# Designing a minibinder for bacterial ribonuclease P protein

The target is the protein component of bacterial ribonuclease P.

Target sequence: MTFPREARLVRRGEFDAVYRARRRRSSGHFTVFLRANALPHSRFGFSIKKALGNAVVRNRIRRRVREIVRCHQGEIPAGWDIVIHPKSAVARASFAGLRAELLQLLRDL

Starting binder sequence: PEEKQNEVWDMYLAILRATDDATPSTYKAVSEQGREYYADFAALIAELEKDPSVSPEDLSDLRDAKADLLEIIETLEEKQ

Predicted structure:
Amino acid sequence: MTFPREARLVRRGEFDAVYRARRRRSSGHFTVFLRANALPHSRFGFSIKKALGNAVVRNRIRRRVREIVRCHQGEIPAGWDIVIHPKSAVARASFAGLRAELLQLLRDL
Amino acid sequence: PEEKQNEVWDMYLAILRATDDATPSTYKAVSEQGREYYADFAALIAELEKDPSVSPEDLSDLRDAKADLLEIIETLEEKQ
């Protein structure tokens, strides 16, 4: 099951609006950028830098992080635009560990 | 202090975007510009390291961003 389009940030302008809000949280495997929105739900963007690996590696990272968010949307507060930047160590971490870390980072918005 | 941190993060994001947009024909130009921005970025972080109002956690995040940018720039240089 995939994200619905209304729960995704895709355009550069959408990402730029989040960055301009100057709200950041960081953990061992993620930096997240945050902006309050006026919507009844949150929206998620993913920034997977080229230095994390080749396209295969980056697509795997993107899929794992998207799956965490997709399966746990109900645990994340509504009303936020969220851009998730995985750090290099993310490729070596367990899925369960990444899930717990990311959800903790996003719970108290 | 906070405004300076915002400036550093803006530089990080700008370099990240430029390197993500790079193609084989632009790798040299992008990596060279990246080195110039990296020097400025590193100098700003050095100023923040002297500021007692900047938390150790924020400094750790900035140092991580600095290492990430260097790795990105070196990756582009290797592709030349």

All structures here, and all verdicts on stronger, weaker or unchanged binding, come from computation rather than measurement.

## 1. Trp9→Asp

Trp9, on the binder's first helix, rests against the target's Arg24 and Phe33. What happens when a small, negatively charged aspartate takes its place?

Result: The substitution is predicted to weaken binding greatly, so the starting design remains the incumbent, the best design so far. The variant has no reliable modelled position on the target. Aspartate could in principle attract Arg24, but that probably cannot replace a broad ring lying against both target residues.

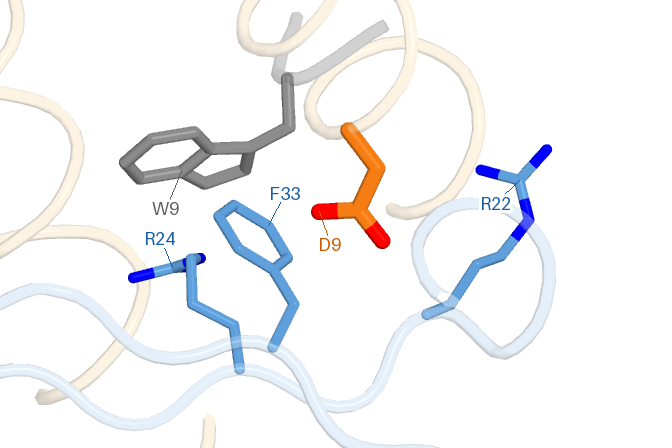
Trp9→Asp is shown with target Arg22, Arg24 and Phe33, with the old side chain gray, the new one orange and target residues blue. Only one of the repeated predictions is pictured each time, with dashes for its possible hydrogen bonds; only those that persist from model to model count as bonds in the text.

## 2. Glu71→Phe

Glu71, on the binder's third helix, only grazes the target's Ala51. How does an aromatic ring fare in place of this acid?

Result: The variant far outperforms the starting design in silico and becomes the incumbent. Phe71 lies against target Ala51 and Ser88. Elsewhere, binder Asp20 gains a packing contact with target Lys50, while binder Ile72 loses its own with Ala51. The small target side chains here probably leave room for a ring, which covers surface that glutamate leaves mostly unused.

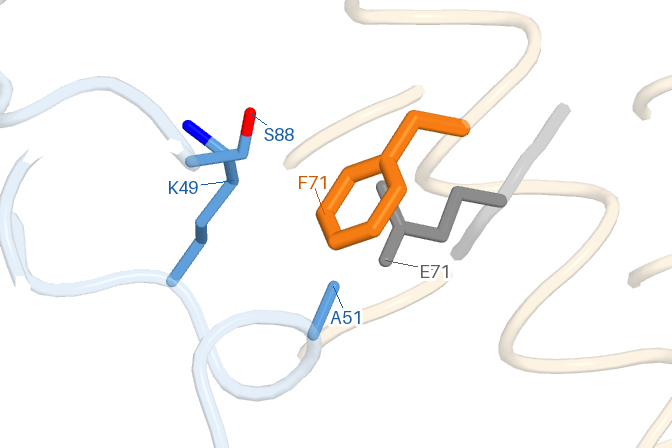
Glu71→Phe is shown beside target Lys49, Ala51 and Ser88.

## 3. Asp61→Ala

In the incumbent, Asp61 on the third helix sits against the target's Ser26. What follows from trimming it to alanine?

Result: Binding is predicted to improve, and Ala61 joins Phe71 in the new incumbent. The alanine only brushes Ser26, so added contact does not explain the gain. One possibility is that partly shielding aspartate's charge from water costs more than its contact returns.

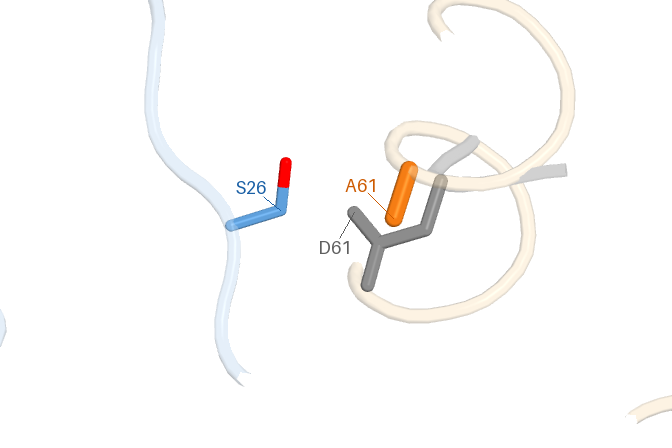
Asp61→Ala appears next to target Ser26.

## 4. Leu13→Val

Leu13, on the binder's first helix, nestles against two target rings, Tyr19 and Phe33. What does the shorter valine do here?

Result: This variant underperforms the incumbent in silico. Val13 still reaches both rings, and binder Arg17 now meets target Tyr19, but binder Asp20 loses its packing against target Lys50. Valine may fit the space less snugly than leucine, and its branching near the backbone is less suited to a helix.

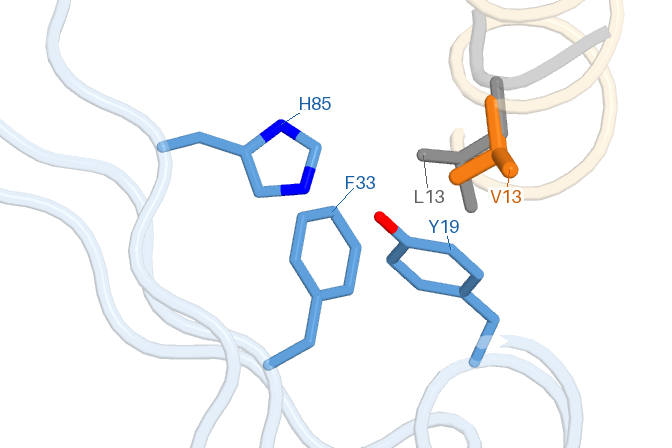
Leu13→Val is drawn with target Tyr19, Phe33 and His85.

## 5. Asp10→Gln

Asp10, on the binder's first helix, forms a salt bridge with the target's Arg22. How does glutamine, polar but neutral, compare?

Result: A large loss of binding is predicted, and the incumbent stays. The variant cannot be placed on the target with confidence. Glutamine can form hydrogen bonds but has no charge to pair with arginine, which suggests that this salt bridge helps anchor the helix.

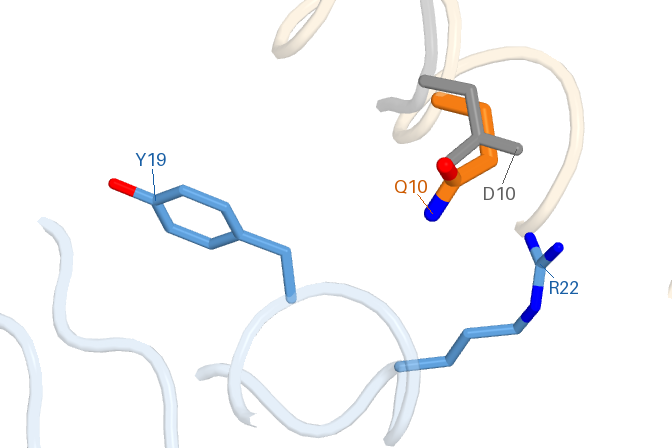
Asp10→Gln is shown near target Tyr19 and Arg22.

## 6. Arg17→Met

Arg17, on the binder's first helix, forms a salt bridge with target Asp16 but also leans against target Arg12, close to a like charge. What is the effect of a flexible, uncharged methionine?

Result: Methionine is predicted to impair binding severely and is not kept. It settles against target Tyr19, giving up the contacts with Asp16 and Arg12. Those interactions appear to be worth more than any relief from repulsion.

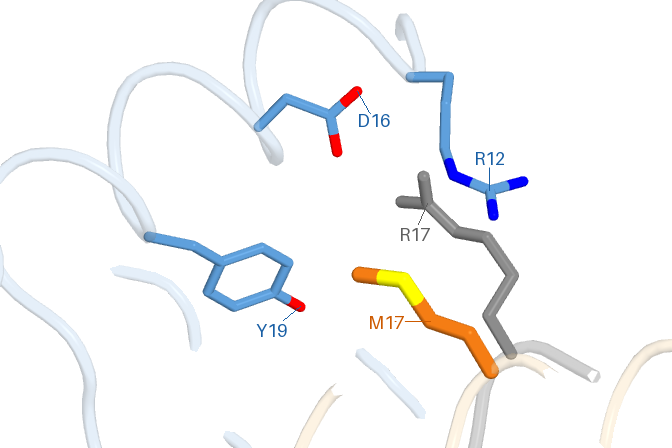
Arg17→Met appears among target Arg12, Asp16 and Tyr19.

## 7. Asp21→Pro

Asp21, late in the binder's first helix, pairs its charge with the target's Arg12. What happens with proline in this position?

Result: The variant underperforms the incumbent by a wide margin in silico. Pro21 makes no consistent contact with the target, and neighbouring Asp20 loses its packing against target Lys50. The missing salt bridge is a likely cause, and proline, which lacks a backbone amide hydrogen, may also distort the helix.

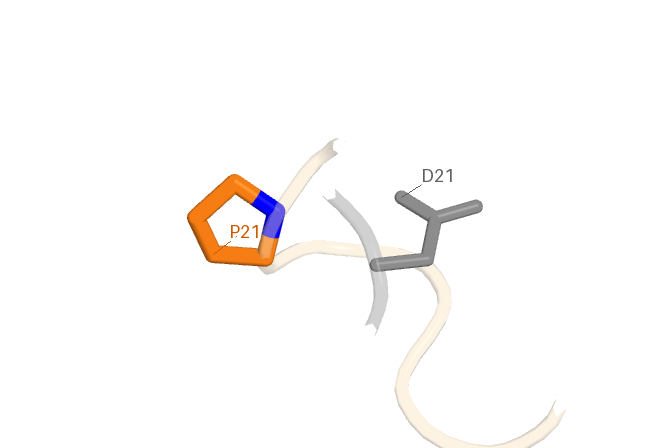
Asp21→Pro is shown with the old binder laid onto the new pose and no target residue near enough to draw.

## 8. Arg17→Phe

The incumbent still has Arg17 in contact with target Arg12 and Asp16. How does a rigid phenylalanine ring compare?

Result: Predicted binding weakens, so arginine stays. Phe17 rests against target Tyr19, and the salt bridge between binder Asp21 and target Arg12 disappears too. As with methionine, a nonpolar contact with Tyr19 seems a poor trade for charge pairing.

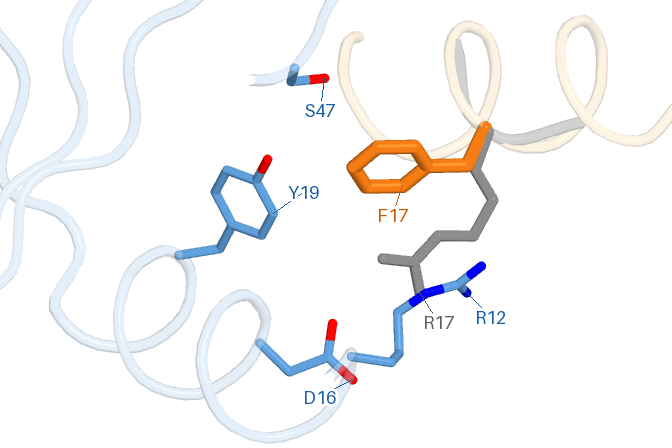
Arg17→Phe is drawn with target Arg12, Asp16, Tyr19 and Ser47.

## 9. Phe41→Ala

Phe41 sits on the binder's second helix and has no lasting contact with the target. Does reducing it to alanine make a difference?

Result: The substitution is predicted to strengthen binding, and the incumbent now carries Ala41, Ala61 and Phe71. Ala41 also stays out of the interface, but binder Phe71 gains a contact with target Lys49. Removing the ring may let the helices settle differently, though the contacts do not establish the cause.

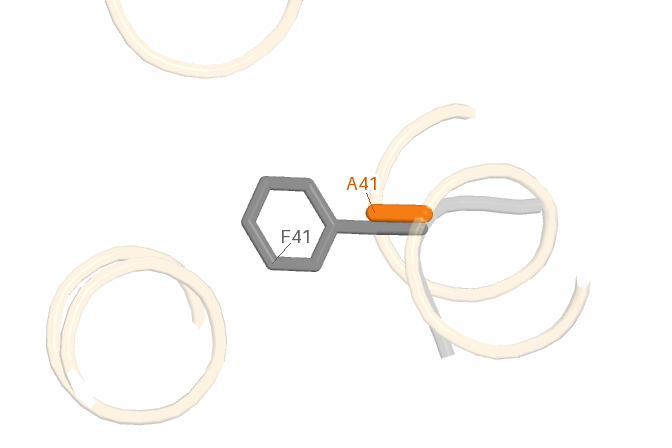
Phe41→Ala is shown with no target residue close enough to draw.

## 10. Trp9→Tyr

In the incumbent, Trp9 spans target Arg24, Thr31 and Phe33. What changes with tyrosine, a smaller aromatic residue?

Result: Tyrosine is predicted to impair binding and is set aside. It keeps Arg24 and Phe33 but misses Thr31, and binder Asp20 loses a hydrogen bond to the backbone of target Lys50. A single ring probably covers too little of this patch.

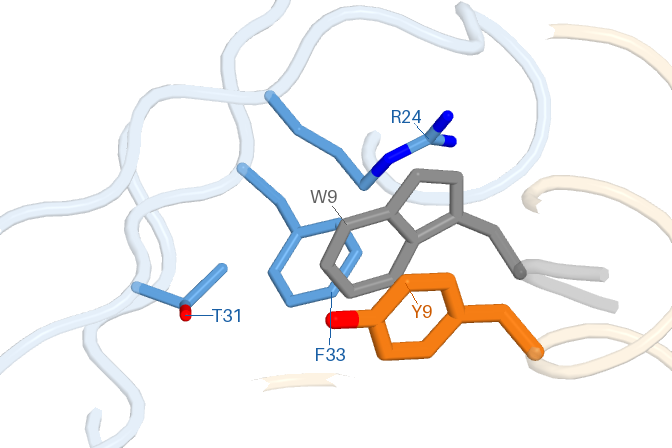
Trp9→Tyr appears against target Arg24, Thr31 and Phe33.

## 11. Leu13→Phe

Binder Leu13 touches the rings of target Tyr19 and Phe33. What if it becomes a ring itself?

Result: The variant underperforms in silico, leaving the incumbent in place. Phe13 keeps both contacts and adds target His85, but the binder shifts. Its Glu2 now pairs with target Arg24, and its Glu57 meets target Ser26 and Ser27. Meanwhile binder Trp9 leaves target Thr31, binder Leu16 leaves target Lys49, and binder Asp20 loses its backbone hydrogen bond to target Lys50. Taken with valine, this suggests a site sized for leucine.

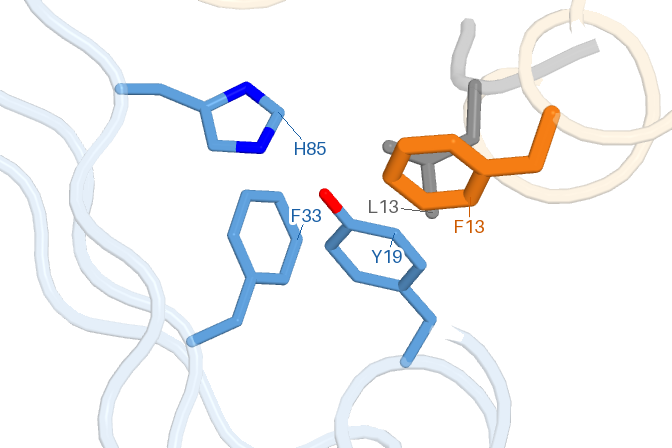
Leu13→Phe is shown with target Tyr19, Phe33 and His85.

## 12. Leu16→Ile

Leu16, on the binder's first helix, lies along the target's Lys49. How does its isomer isoleucine fare?

Result: Predicted binding is essentially unchanged, and the incumbent keeps leucine. Ile16 still touches Lys49. Binder Ile72 regains target Ala51, while binder Phe71 loses Lys49. Either isomer seems able to cover the hydrocarbon part of the lysine.

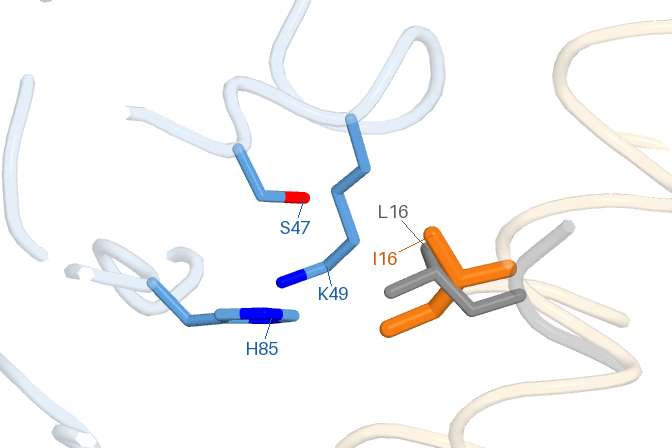
Leu16→Ile is drawn beside target Ser47, Lys49 and His85.

## 13. Arg17→Trp

Binder Arg17 bridges to target Asp16 while touching target Arg12. What does tryptophan, the largest side chain, do in its place?

Result: Tryptophan is predicted to weaken binding sharply and is not carried forward. No dependable bound arrangement emerges. Like methionine and phenylalanine, it cannot form the salt bridge, and its bulk may be an added burden.

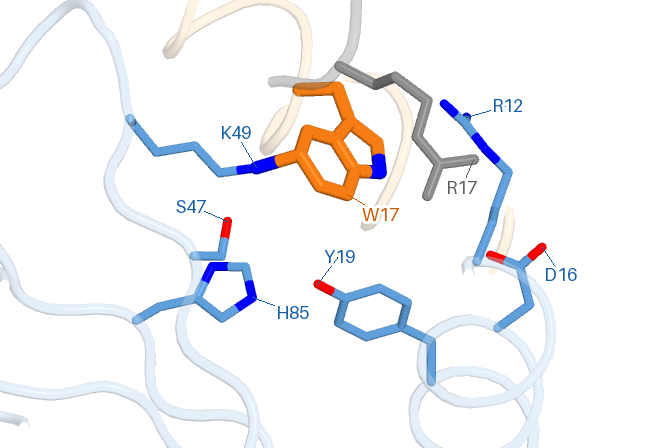
Arg17→Trp appears with nearby target residues, including Arg12, Asp16 and Tyr19.

## 14. Leu16→Trp

Binder Leu16 has target Lys49 as its partner. What comes of placing tryptophan here?

Result: In silico, the variant falls far short of the incumbent. Trp16 keeps Lys49 and also reaches target Ser47 and His85, so the contacts alone do not explain the drop. Since isoleucine is tolerated, the large ring may crowd this site or shield polar groups from water. Touching more residues need not mean a better fit.

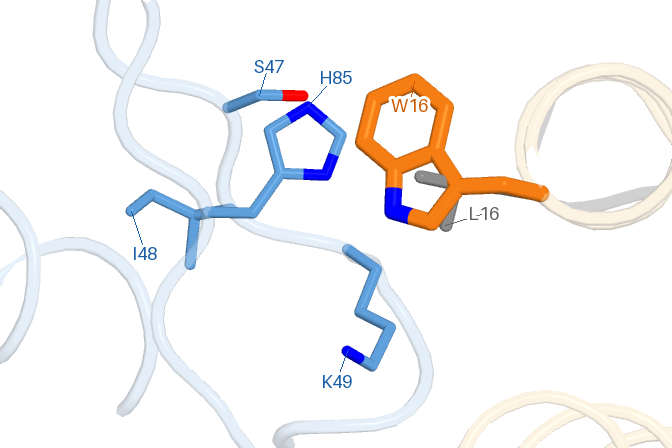
Leu16→Trp is shown among target Ser47, Ile48, Lys49 and His85.

## 15. Asn6→Tyr

Asn6, early in the binder's first helix, touches target Arg22 and forms a hydrogen bond with target Arg24. How does tyrosine compare beside these arginines?

Result: The substitution is predicted to impair binding, so asparagine remains. Tyr6 stays against Arg22 but loses the hydrogen bond, and binder Gln5 bonds to Arg24 instead. The compact amide at position 6 probably offers a geometry that this replacement bond does not match.

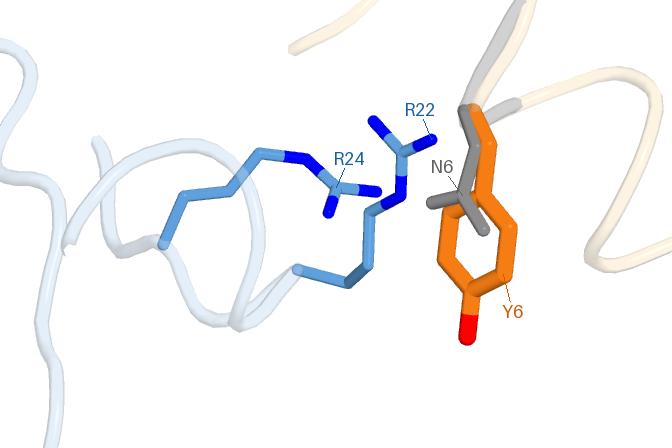
Asn6→Tyr is drawn with target Arg22 and Arg24.

## 16. Trp9→Met

Binder Trp9 covers target Arg24, Thr31 and Phe33. What happens with methionine, also hydrophobic but slender and flexible?

Result: Binding is predicted to weaken greatly, and the incumbent stands. Met9 reaches only Arg24 and Phe33, and the binder changes position. Its Gln5 bonds to target Arg24, and its Glu57 meets target Ser26 and Ser27. However, binder Leu13 leaves target Phe33, binder Leu16 leaves target Lys49, and binder Asp20 loses its backbone hydrogen bond to target Lys50. Together with aspartate and tyrosine, this suggests that tryptophan's broad, rigid surface helps seat the whole helix.

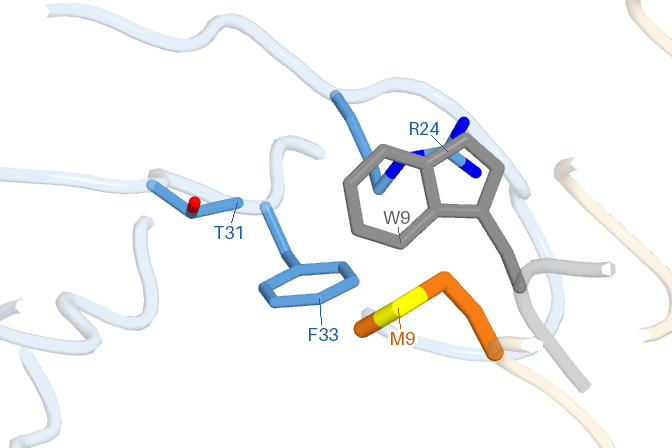
Trp9→Met appears beside target Arg24, Thr31 and Phe33.

## 17. Arg17→Val

The binder's long Arg17 extends to target Arg12 and Asp16. What is the effect of a short valine?

Result: Valine underperforms arginine in silico and is not adopted. It makes only glancing contact with Arg12 and cannot pair with Asp16. Every replacement tried here loses that salt bridge, a likely shared cause, although the contacts do not explain why methionine fares worse than valine or phenylalanine.

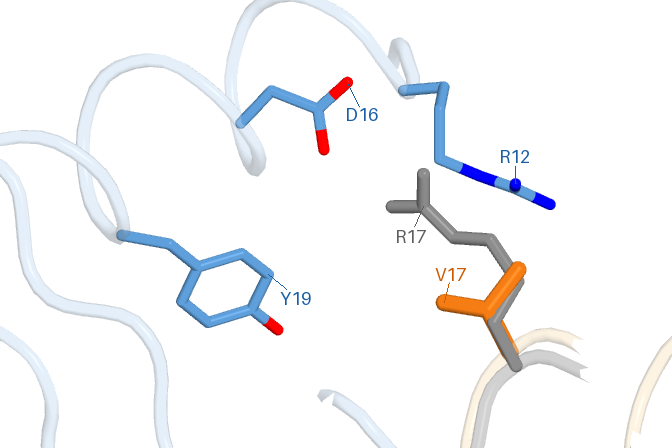
Arg17→Val is shown with target Arg12, Asp16 and Tyr19.

## The best design and what the target favors

The best design carries Phe41→Ala, Asp61→Ala and Glu71→Phe. It far outperforms the starting design in silico, and its interface is predicted with confidence.

Final binder sequence: PEEKQNEVWDMYLAILRATDDATPSTYKAVSEQGREYYADAAALIAELEKDPSVSPEDLSALRDAKADLLFIIETLEEKQ

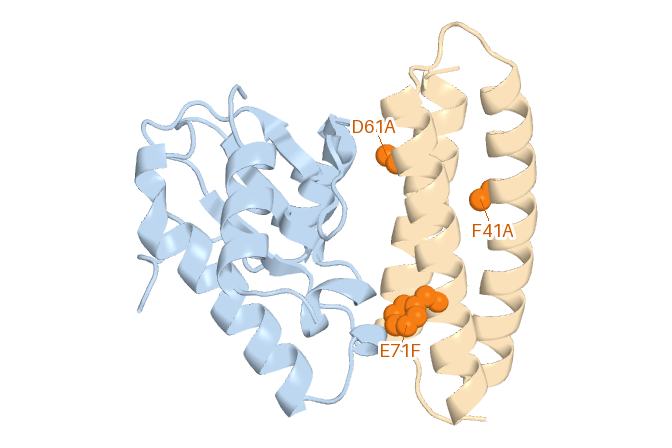
The whole final complex shows the target in pale blue and the binder in pale orange, with side chains that differ from the start as orange spheres.

On the binder's first helix, the predictions favor closely fitted hydrophobic side chains: tryptophan at position 9 over target Arg24, Thr31 and Phe33, leucine at 13 against target Tyr19 and Phe33, and leucine or isoleucine at 16 along target Lys49.

Around these, they favor matched polar partners. Binder Asp10, Arg17 and Asp21 form salt bridges with target Arg22, Asp16 and Arg12 respectively, and binder Asn6 hydrogen-bonds to target Arg24. Binder Asp20 hydrogen-bonds to target Lys50, though no variant changes that position.

On the third helix, they favor phenylalanine at 71 against target Lys49, Ala51 and Ser88, and a small, neutral alanine at 61. Binder Asp64 and Asp68 pair with target Lys87 and Lys49, and binder Ile72 and Thr75 touch target Lys49 and Ala51, though these positions are also untested. Away from the interface, alanine is preferred to phenylalanine at binder position 41.

The predictions argue against removing the first helix's salt bridges, placing proline at 21, shrinking Trp9, resizing Leu13, or putting bulky rings at binder positions 6, 16 and 17.